Side-chain replacements in a minibinder against Cren7

The target is Cren7, a chromatin protein from the archaeon Acidilobus. The site spans a set of β-strands and their adjoining loops, where valine, leucine and tryptophan side chains lie among lysines and arginines.

Target sequence: MAQNLELVKEWVITRKPARVEVGLFELPDGKRRVMSLKKGQEAGYKLIKSWTLAPKHVKALKAQLFRDKSTGKYVRKIVPA

Starting minibinder, 86 residues: SKKKELAEFKNGVKKIIDLLPISKRVKRVLYSFVDELLDIAENYSLEEFQIRLPIAAKEYMKDKDASDYIEEIAQMVKDFVEIIMQ

Predicted complex (target, then binder):
Amino acid sequence: MAQNLELVKEWVITRKPARVEVGLFELPDGKRRVMSLKKGQEAGYKLIKSWTLAPKHVKALKAQLFRDKSTGKYVRKIVPA
Amino acid sequence: SKKKELAEFKNGVKKIIDLLPISKRVKRVLYSFVDELLDIAENYSLEEFQIRLPIAAKEYMKDKDASDYIEEIAQMVKDFVEIIMQ
């Protein structure tokens, strides 16, 4: 009964990709540690190398607006693009 | 020691993986990948590690959700291993 939804409109939602900035730091005792870039820089450790962990592909989302043909109500859904 | 340094690096990378916006299942796949690479680094020469790393990465790339991160994590491990085993 409630499955009588007609797709009215859809559009892509642009989102910032999730990412983590990572650093390899040299500590004062000469040891090397991996931590977030922010953490190591706030500690004042010497940066040796950095990387960015982010999704290889940005996974876009889309909004879909449906109309329930039986009630005339609009329903919004967010789905992978 | 090299073994201790590899273990501390592994732990650090796992903490970074914990920050990613991914499911617990995907985190466990990435942990397993890191474990495998560092086991290789511990038990083989640098040259053999460099040969084996892309082979392992290819297998883990089969997981579509984990594949977004496999190449970057492989690069992190590769870079670290090359720094410490020169």
């Amino acid at each position: 009964m409630a499955q009588n939804l007609e797709l009215v409109k859809e559009w892509v939602i642009t989102r910032k990709p999730a990412r983590v900035e990572v650093g390899l730091f040299e500590l004062p005792d000469g040891k090397r540690r991996v931590m977030s870039l922010k953490k190591g820089q706030e500690a004042g450790y010497k940066l040796i190398k950095s990387w960015t962990l982010a999704p290889k592909h940005v996974k876009a989302l889309k909004a879909q607006l449906f109309r329930d043909k039986s009630t005339g109500k609009y329903v919004r859904k967010i789905v992978p693009a | 020691s090299k073994k201790k340094e590899l273990a501390e690096f592994k732990n650090g990378v796992k903490k970074i993986i914990d920050l990613l916006p991914i499911s617990k299942r995907v985190k466990r796949v990435l942990y397993s990948f890191v474990d495998e690479l560092l086991d290789i680094a511990e038990n083989y020469s640098l040259e053999e590690f460099q040969i084996r790393l892309p082979i392992a990465a290819k297998e883990y790339m089969k997981d579509k959700d984990a594949s977004d991160y496999i190449e970057e994590i492989a690069q992190m491990v590769k870079d670290f291993v090359e720094i410490i085993m020169q």

All structures and binding outcomes here are computed predictions, and none comes from an experiment.

In the starting design, binder helix 1 meets target Val20, Val22 and the stretch from Arg32 to Ser36, while helix 4 runs along target Leu24, Trp51, Leu53 and the loop from Ala54 to Lys56. Each step makes one or more replacements in the parent, the best binder design up to that point.

1. Asp68Thr, Ile73Met, Asp79Val and Ile83Glu together are predicted to diminish binding greatly. In the parent, Asp68 forms a salt bridge with target Lys59, Ile73 rests on target Leu53, and Asp79 pairs with target Lys49 and hydrogen-bonds to target Trp51. The variant cannot be placed reliably on Cren7. Removing acidic partners from a basic surface is a plausible cause, though no replacement is isolated. The parent stays.

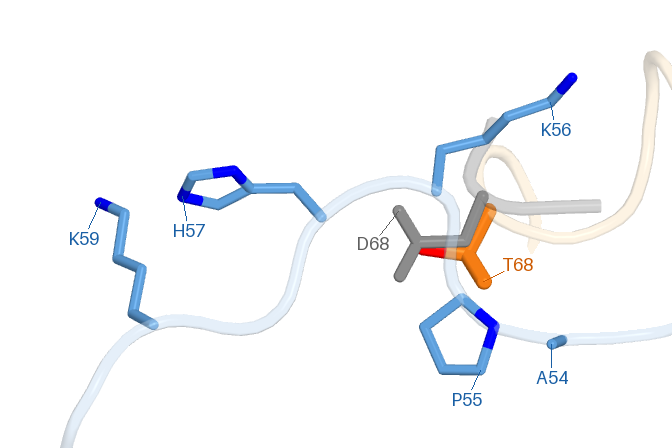
Binder Asp68Thr beside target Ala54 to His57 and Lys59, with the old side chain gray, the new one orange and the target residues blue. Throughout, dashed lines are the polar contacts of just the one model drawn; some don't hold up in repeat predictions, and the text doesn't count them.

2. With Gly12Ser, Tyr31Lys, Glu72Asn and Phe80Leu, predicted binding is stronger. Binder Glu72 lies against target Leu53, whereas the neutral amide of Asn72 hydrogen-bonds to the backbone of target Ala54. Leu80 keeps the phenylalanine's contact with target Leu24 and adds Val34 and Trp51, suggesting a better fit among these nonpolar side chains. Ser12 meets target Val34, and binder position 31 remains outside the interface. All four replacements enter the new parent.

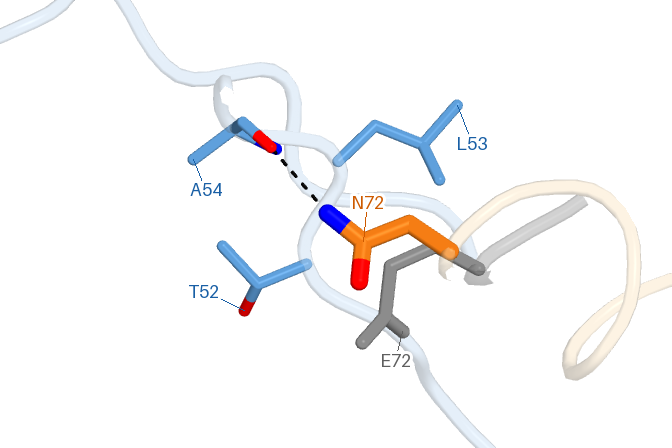
Binder Glu72Asn with target Thr52, Leu53 and Ala54.

3. The modelled interaction gets much weaker with Glu5Ala, Val13Trp, Leu19Asn and Tyr69Leu. Ala5 cannot form the salt bridge to target Arg32, and polar Asn19 gives up the hydrophobic contact with target Val20. Trp13 leans on target Val34 and Leu69 still covers target Ala54 and Pro55, but binder Asp68 loses its backbone hydrogen bond to target Lys56. Any of these changes may contribute, and the set is discarded.

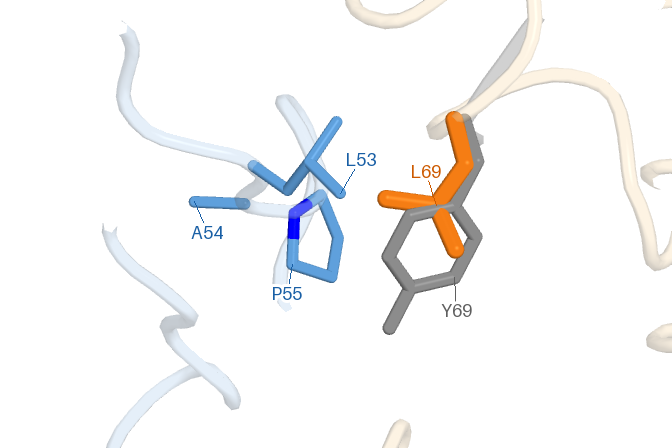
Binder Tyr69Leu with target Leu53, Ala54 and Pro55.

4. Lys24Glu leaves predicted binding about the same. This binder position lies in helix 2, and neither side chain makes lasting contact with Cren7. Reversing a charge away from the interface appears to offer little, even against a basic target. The parent keeps its lysine.

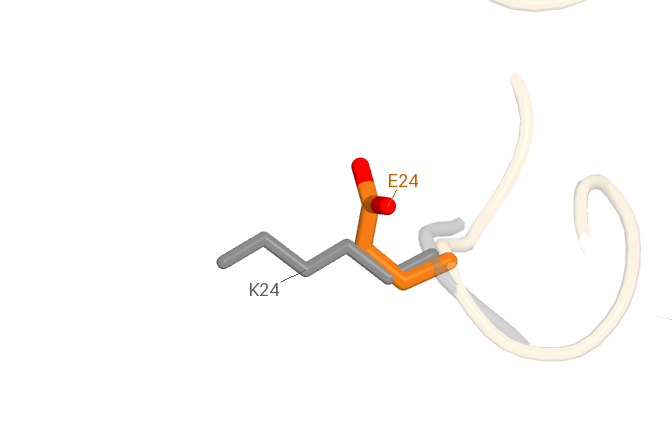
Binder Lys24Glu, with no target residue near enough to draw.

5. Glu5Asp, Ser12Ala, Ile16Asn and Met76Tyr make predicted binding weaker. Asp5 retains the charge but loses the salt bridge to target Arg32, perhaps because it is shorter. Asn16 keeps target Val22 and trades Met35 and Ser36 for Val20, placing a polar amide against nonpolar side chains. Tyr76 reaches the same target residues as methionine: Val22, Trp51 and Leu53. None of the four is retained.

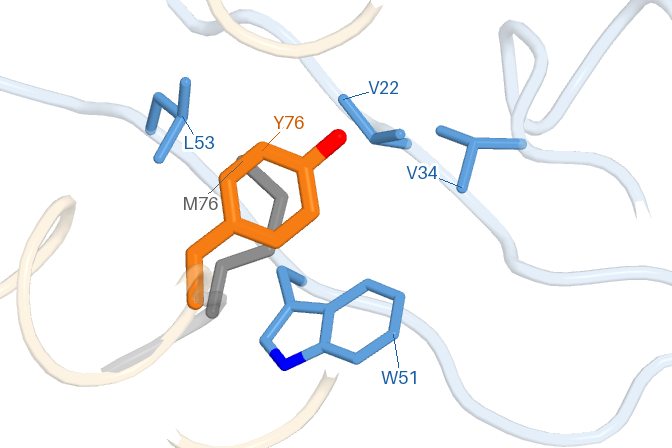
Binder Met76Tyr with target Val22, Val34, Trp51 and Leu53.

6. Combining Glu5Asp, Val13Ala, Leu19Phe and Leu20Asp is predicted to diminish binding sharply. No dependable arrangement of the complex emerges, so the new contacts are unknown. The parent's Leu19 and Leu20 both sit against target Val20, where a charged aspartate would probably be costly to bury. The other replacements may share the blame, and the parent is unchanged.

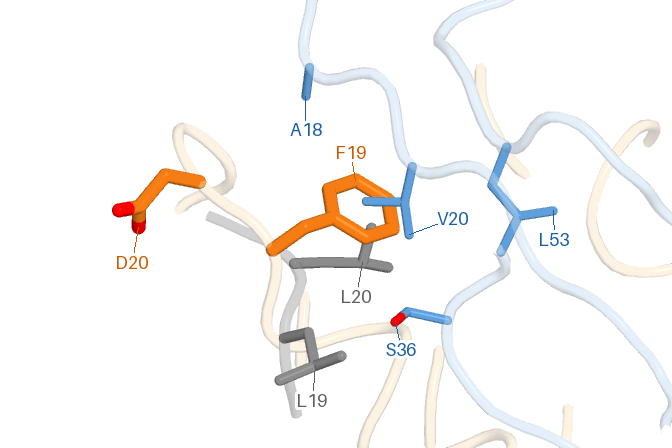
Binder Leu19Phe and Leu20Asp with target Ala18, Val20, Ser36 and Leu53.

7. After Glu5Tyr, Glu8Leu, Met76Glu and Asp79Lys, predicted binding is far weaker. The variant's position on Cren7 is uncertain, but the parent suggests reasons. Its Glu5 and Glu8 pair with target Arg32 and Arg33, and both charges are removed. Glu76 would bring a charge to target Val22, Trp51 and Leu53, while Lys79 would face the like charge of target Lys49. The variant is dropped.

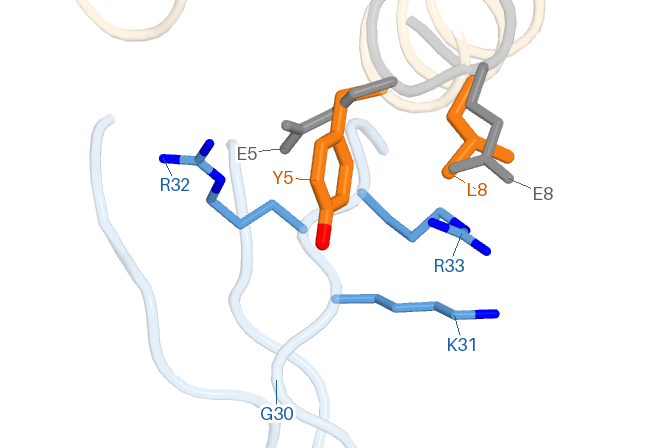
Binder Glu5Tyr and Glu8Leu, overlaid on the parent's pose, with target Gly30 to Arg33.

8. Phe9Tyr, Ile16Met, Ile83Tyr and Ile84Glu have little net effect on the modelled interaction. Tyr9 preserves the contacts with target Leu24 and Val34, and Met16 those with target Val22, Met35 and Ser36. Tyr83 extends to target Ile48, while Glu84 only grazes target Arg32. The salt bridge from binder Glu5 shifts from target Arg32 to Arg33. Largely conserved hydrophobic coverage may explain the tolerance, and the parent stands.

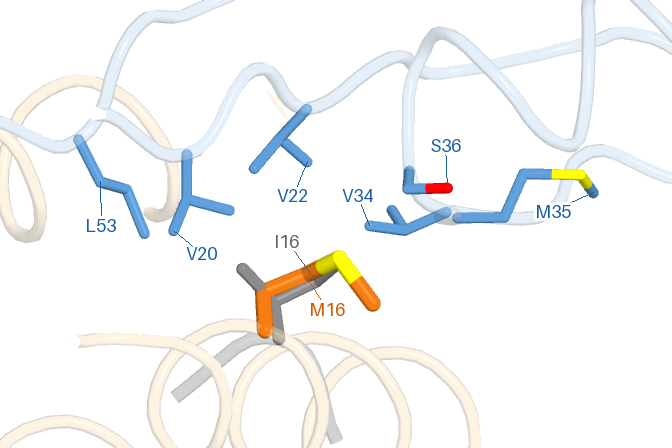
Binder Ile16Met with target Val20, Val22, Val34 to Ser36 and Leu53.

9. Predicted binding is essentially unchanged by Val13Ile, Ile16Leu, Leu20Ile and Gln75Asp. Leu16 still meets target Val22, Met35 and Ser36, and Ile20 still meets target Val20, as might be expected from exchanges between isomers. Binder positions 13 and 75 remain at the fringe, near target Val34 and Trp51 respectively. These replacements are not carried forward.

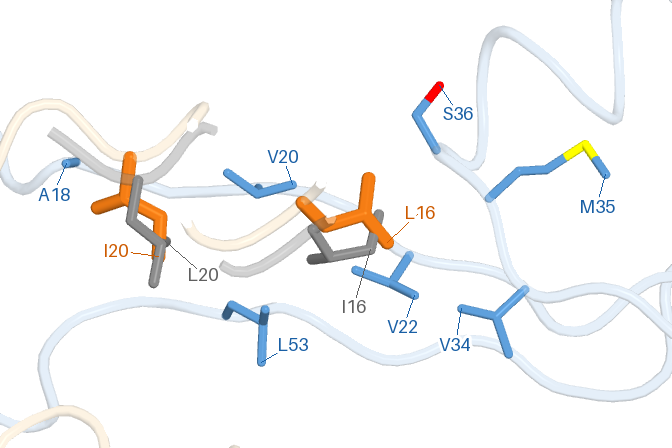
Binder Ile16Leu and Leu20Ile with target residues including Val20, Val22, Met35 and Ser36.

10. Ser12Gly is predicted to boost binding. Serine presses against target Val34, which glycine only brushes, and binder Phe9 gains a contact with target Arg32. Removing the side chain may let helix 1 settle more favorably on the strand. Gly12 joins the parent. Since this restores the starting residue, the gain in step 2 appears to lie among the other three replacements.

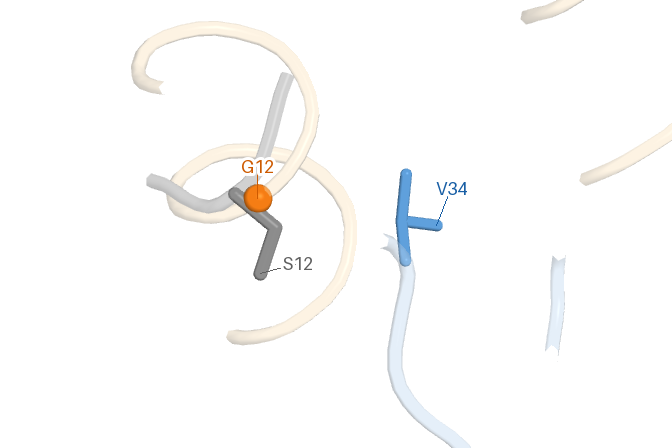
Binder Ser12Gly with target Val34.

11. With Met76Leu, the modelled interaction holds about level. Leu76 keeps target Trp51 and Leu53 but no longer reaches Val22, while binder Ile16 picks up target Val20. A shorter aliphatic side chain thus seems adequate on this hydrophobic patch, but it brings no advantage, and Met76 remains in the parent.

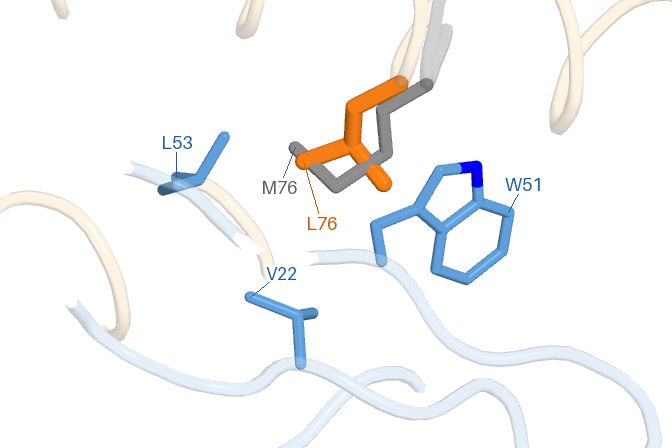
Binder Met76Leu with target Val22, Trp51 and Leu53.

12. Glu5Arg, Gly12Ala, Tyr69Phe and Ile83Leu give much weaker predicted binding. Arg5 loses the salt bridge to target Arg32, binder Glu8 loses its bridge to target Arg33, and binder Phe9 parts from target Arg32. Ala12 puts a side chain back against target Val34. Phe69 covers target Leu53 to Pro55, while Leu83 hardly reaches target Leu24. Charge repulsion and crowding along helix 1 are plausible causes, though they are not separated here. The parent is kept.

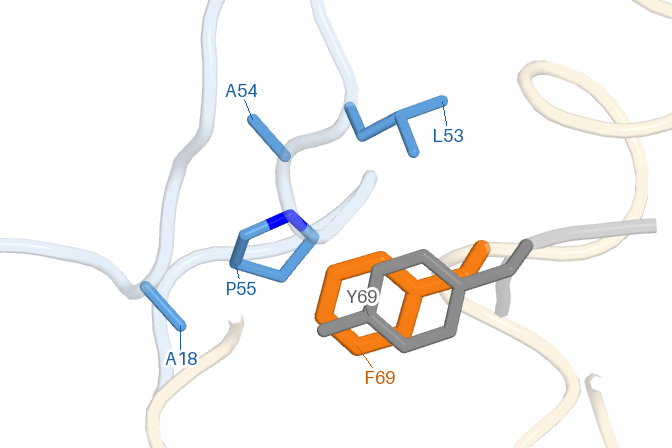
Binder Tyr69Phe with target Ala18, Leu53, Ala54 and Pro55.

13. The modelled interaction gets stronger with Lys10Leu. Neither residue at this helix 1 position has a persistent contact with Cren7, so direct contacts do not explain the gain. Elsewhere, binder Leu20 reaches target Arg19 and binder Asp68 gains a hydrogen bond to the backbone of target Lys56, while binder Glu8 loses its salt bridge to target Arg33. An indirect effect on the binder's fold is possible. Leu10 is carried forward.

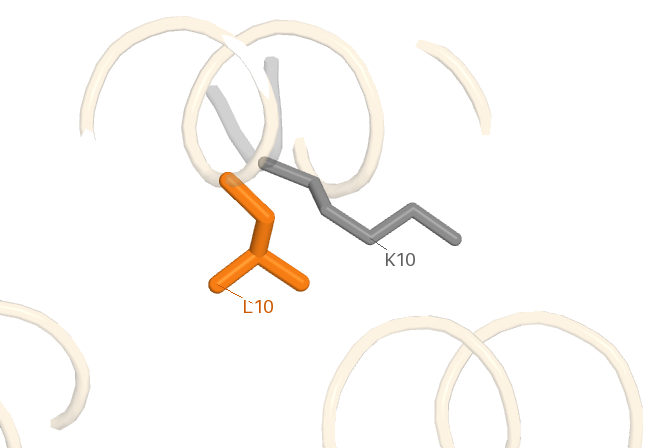
Binder Lys10Leu, with no target residue close enough to show.

14. Leu20Val makes no appreciable difference to predicted binding. The smaller residue in this binder loop holds target Val20 but lets go of Arg19, and neighboring binder Leu19 loses its contact with target Val20. Together with the isoleucine in step 9, this suggests that position 20 accepts several aliphatic shapes. The parent retains leucine.

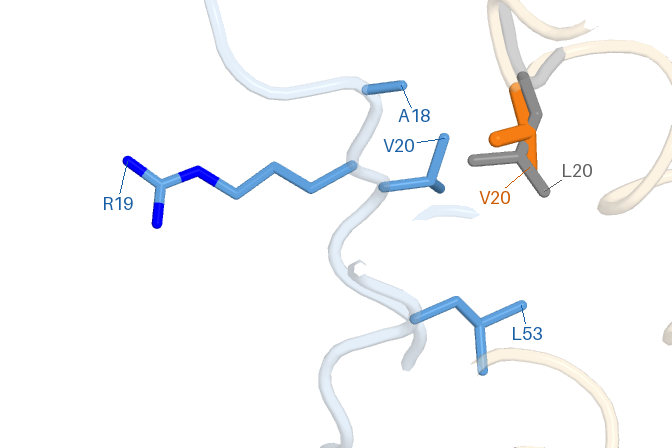
Binder Leu20Val with target Ala18, Arg19, Val20 and Leu53.

15. Asp68Ile is predicted to diminish binding. The aspartate, in helix 4, lies against target Pro55 and Lys56 and hydrogen-bonds to the Lys56 backbone. Isoleucine keeps only the Pro55 contact, and binder Tyr69 loses touch with target Leu53. This basic target loop seems to suit a small acidic hydrogen-bond acceptor better than a branched hydrocarbon, and Asp68 stays.

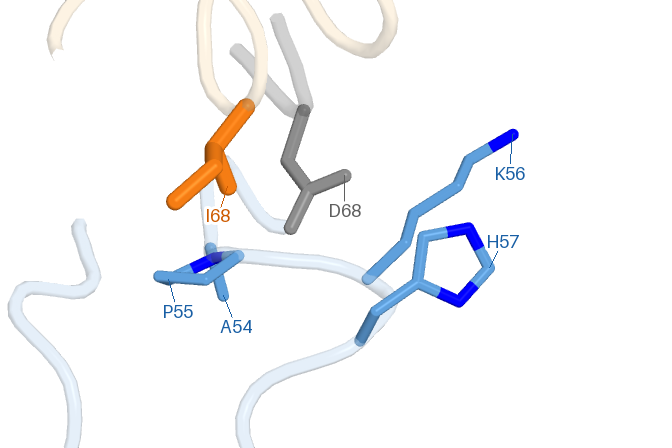
Binder Asp68Ile with target Ala54, Pro55, Lys56 and His57.

16. With Leu19Ile, Asp65Glu, Asp68Arg and Tyr69Gln, the modelled interaction gets weaker. Arg68 leaves target Pro55 and Lys56 for a hydrogen bond to His57. Gln69 only skims target Leu53 to Pro55 and lacks the tyrosine's hydrogen bond to the backbone of target Ala18. Binder Glu71 and Asn72 also lose their polar links to target Lys56 and Ala54. Ile19 keeps target Val20 and binder position 65 stays free, so the helix 4 replacements are the likelier cause. The set is not adopted.

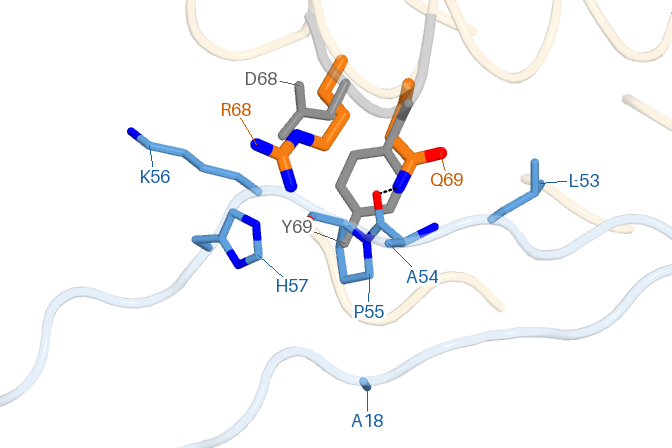
Binder Tyr69Gln and Asp68Arg with target Ala18 and Leu53 to His57.

The best design is the one from step 13, which differs from the start by Lys10Leu, Tyr31Lys, Glu72Asn and Phe80Leu. Its predicted binding is far stronger than that of the starting design, and its interface is modelled with confidence.

Final sequence: SKKKELAEFLNGVKKIIDLLPISKRVKRVLKSFVDELLDIAENYSLEEFQIRLPIAAKEYMKDKDASDYIENIAQMVKDLVEIIMQ

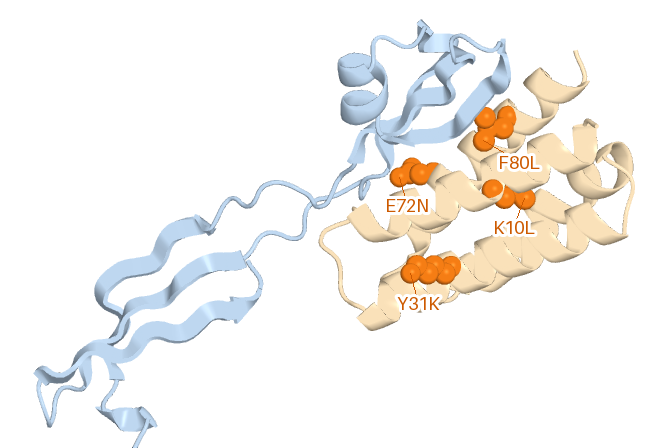
The whole final complex, with Cren7 pale blue, the binder pale orange and the side chains that differ from the start as orange spheres.

The predictions favor a hydrophobic binder face over the Cren7 strands. Binder Phe9, Ile16, Leu19 and Leu20 cover target Val20, Val22, Leu24 and Val34, while binder Tyr69, Ile73, Met76, Leu80 and Ile83 run from target Pro55 across Leu53 and Trp51 to Leu24. Similar nonpolar residues are tolerated at binder positions 16, 20 and 76. Glycine is preferred at position 12, opposite target Val34, and leucine is preferred to lysine at position 10, outside the interface.

Around this face, the favored designs supply specific polar partners: binder Glu5 for target Arg32, Asp68 and Glu71 for target Lys56, Asn72 for the backbone of target Ala54, and Asp79 for target Trp51, beside Lys49. Of these, only Asp68 is tested alone. The predictions argue against replacing it with isoleucine or placing serine at position 12. Less directly, through combined replacements, they also disfavor giving up Glu5, Tyr69 or Asp79, putting positive charges opposite the target's basic residues, and introducing polar or charged side chains at binder positions 16, 19, 20 and 76.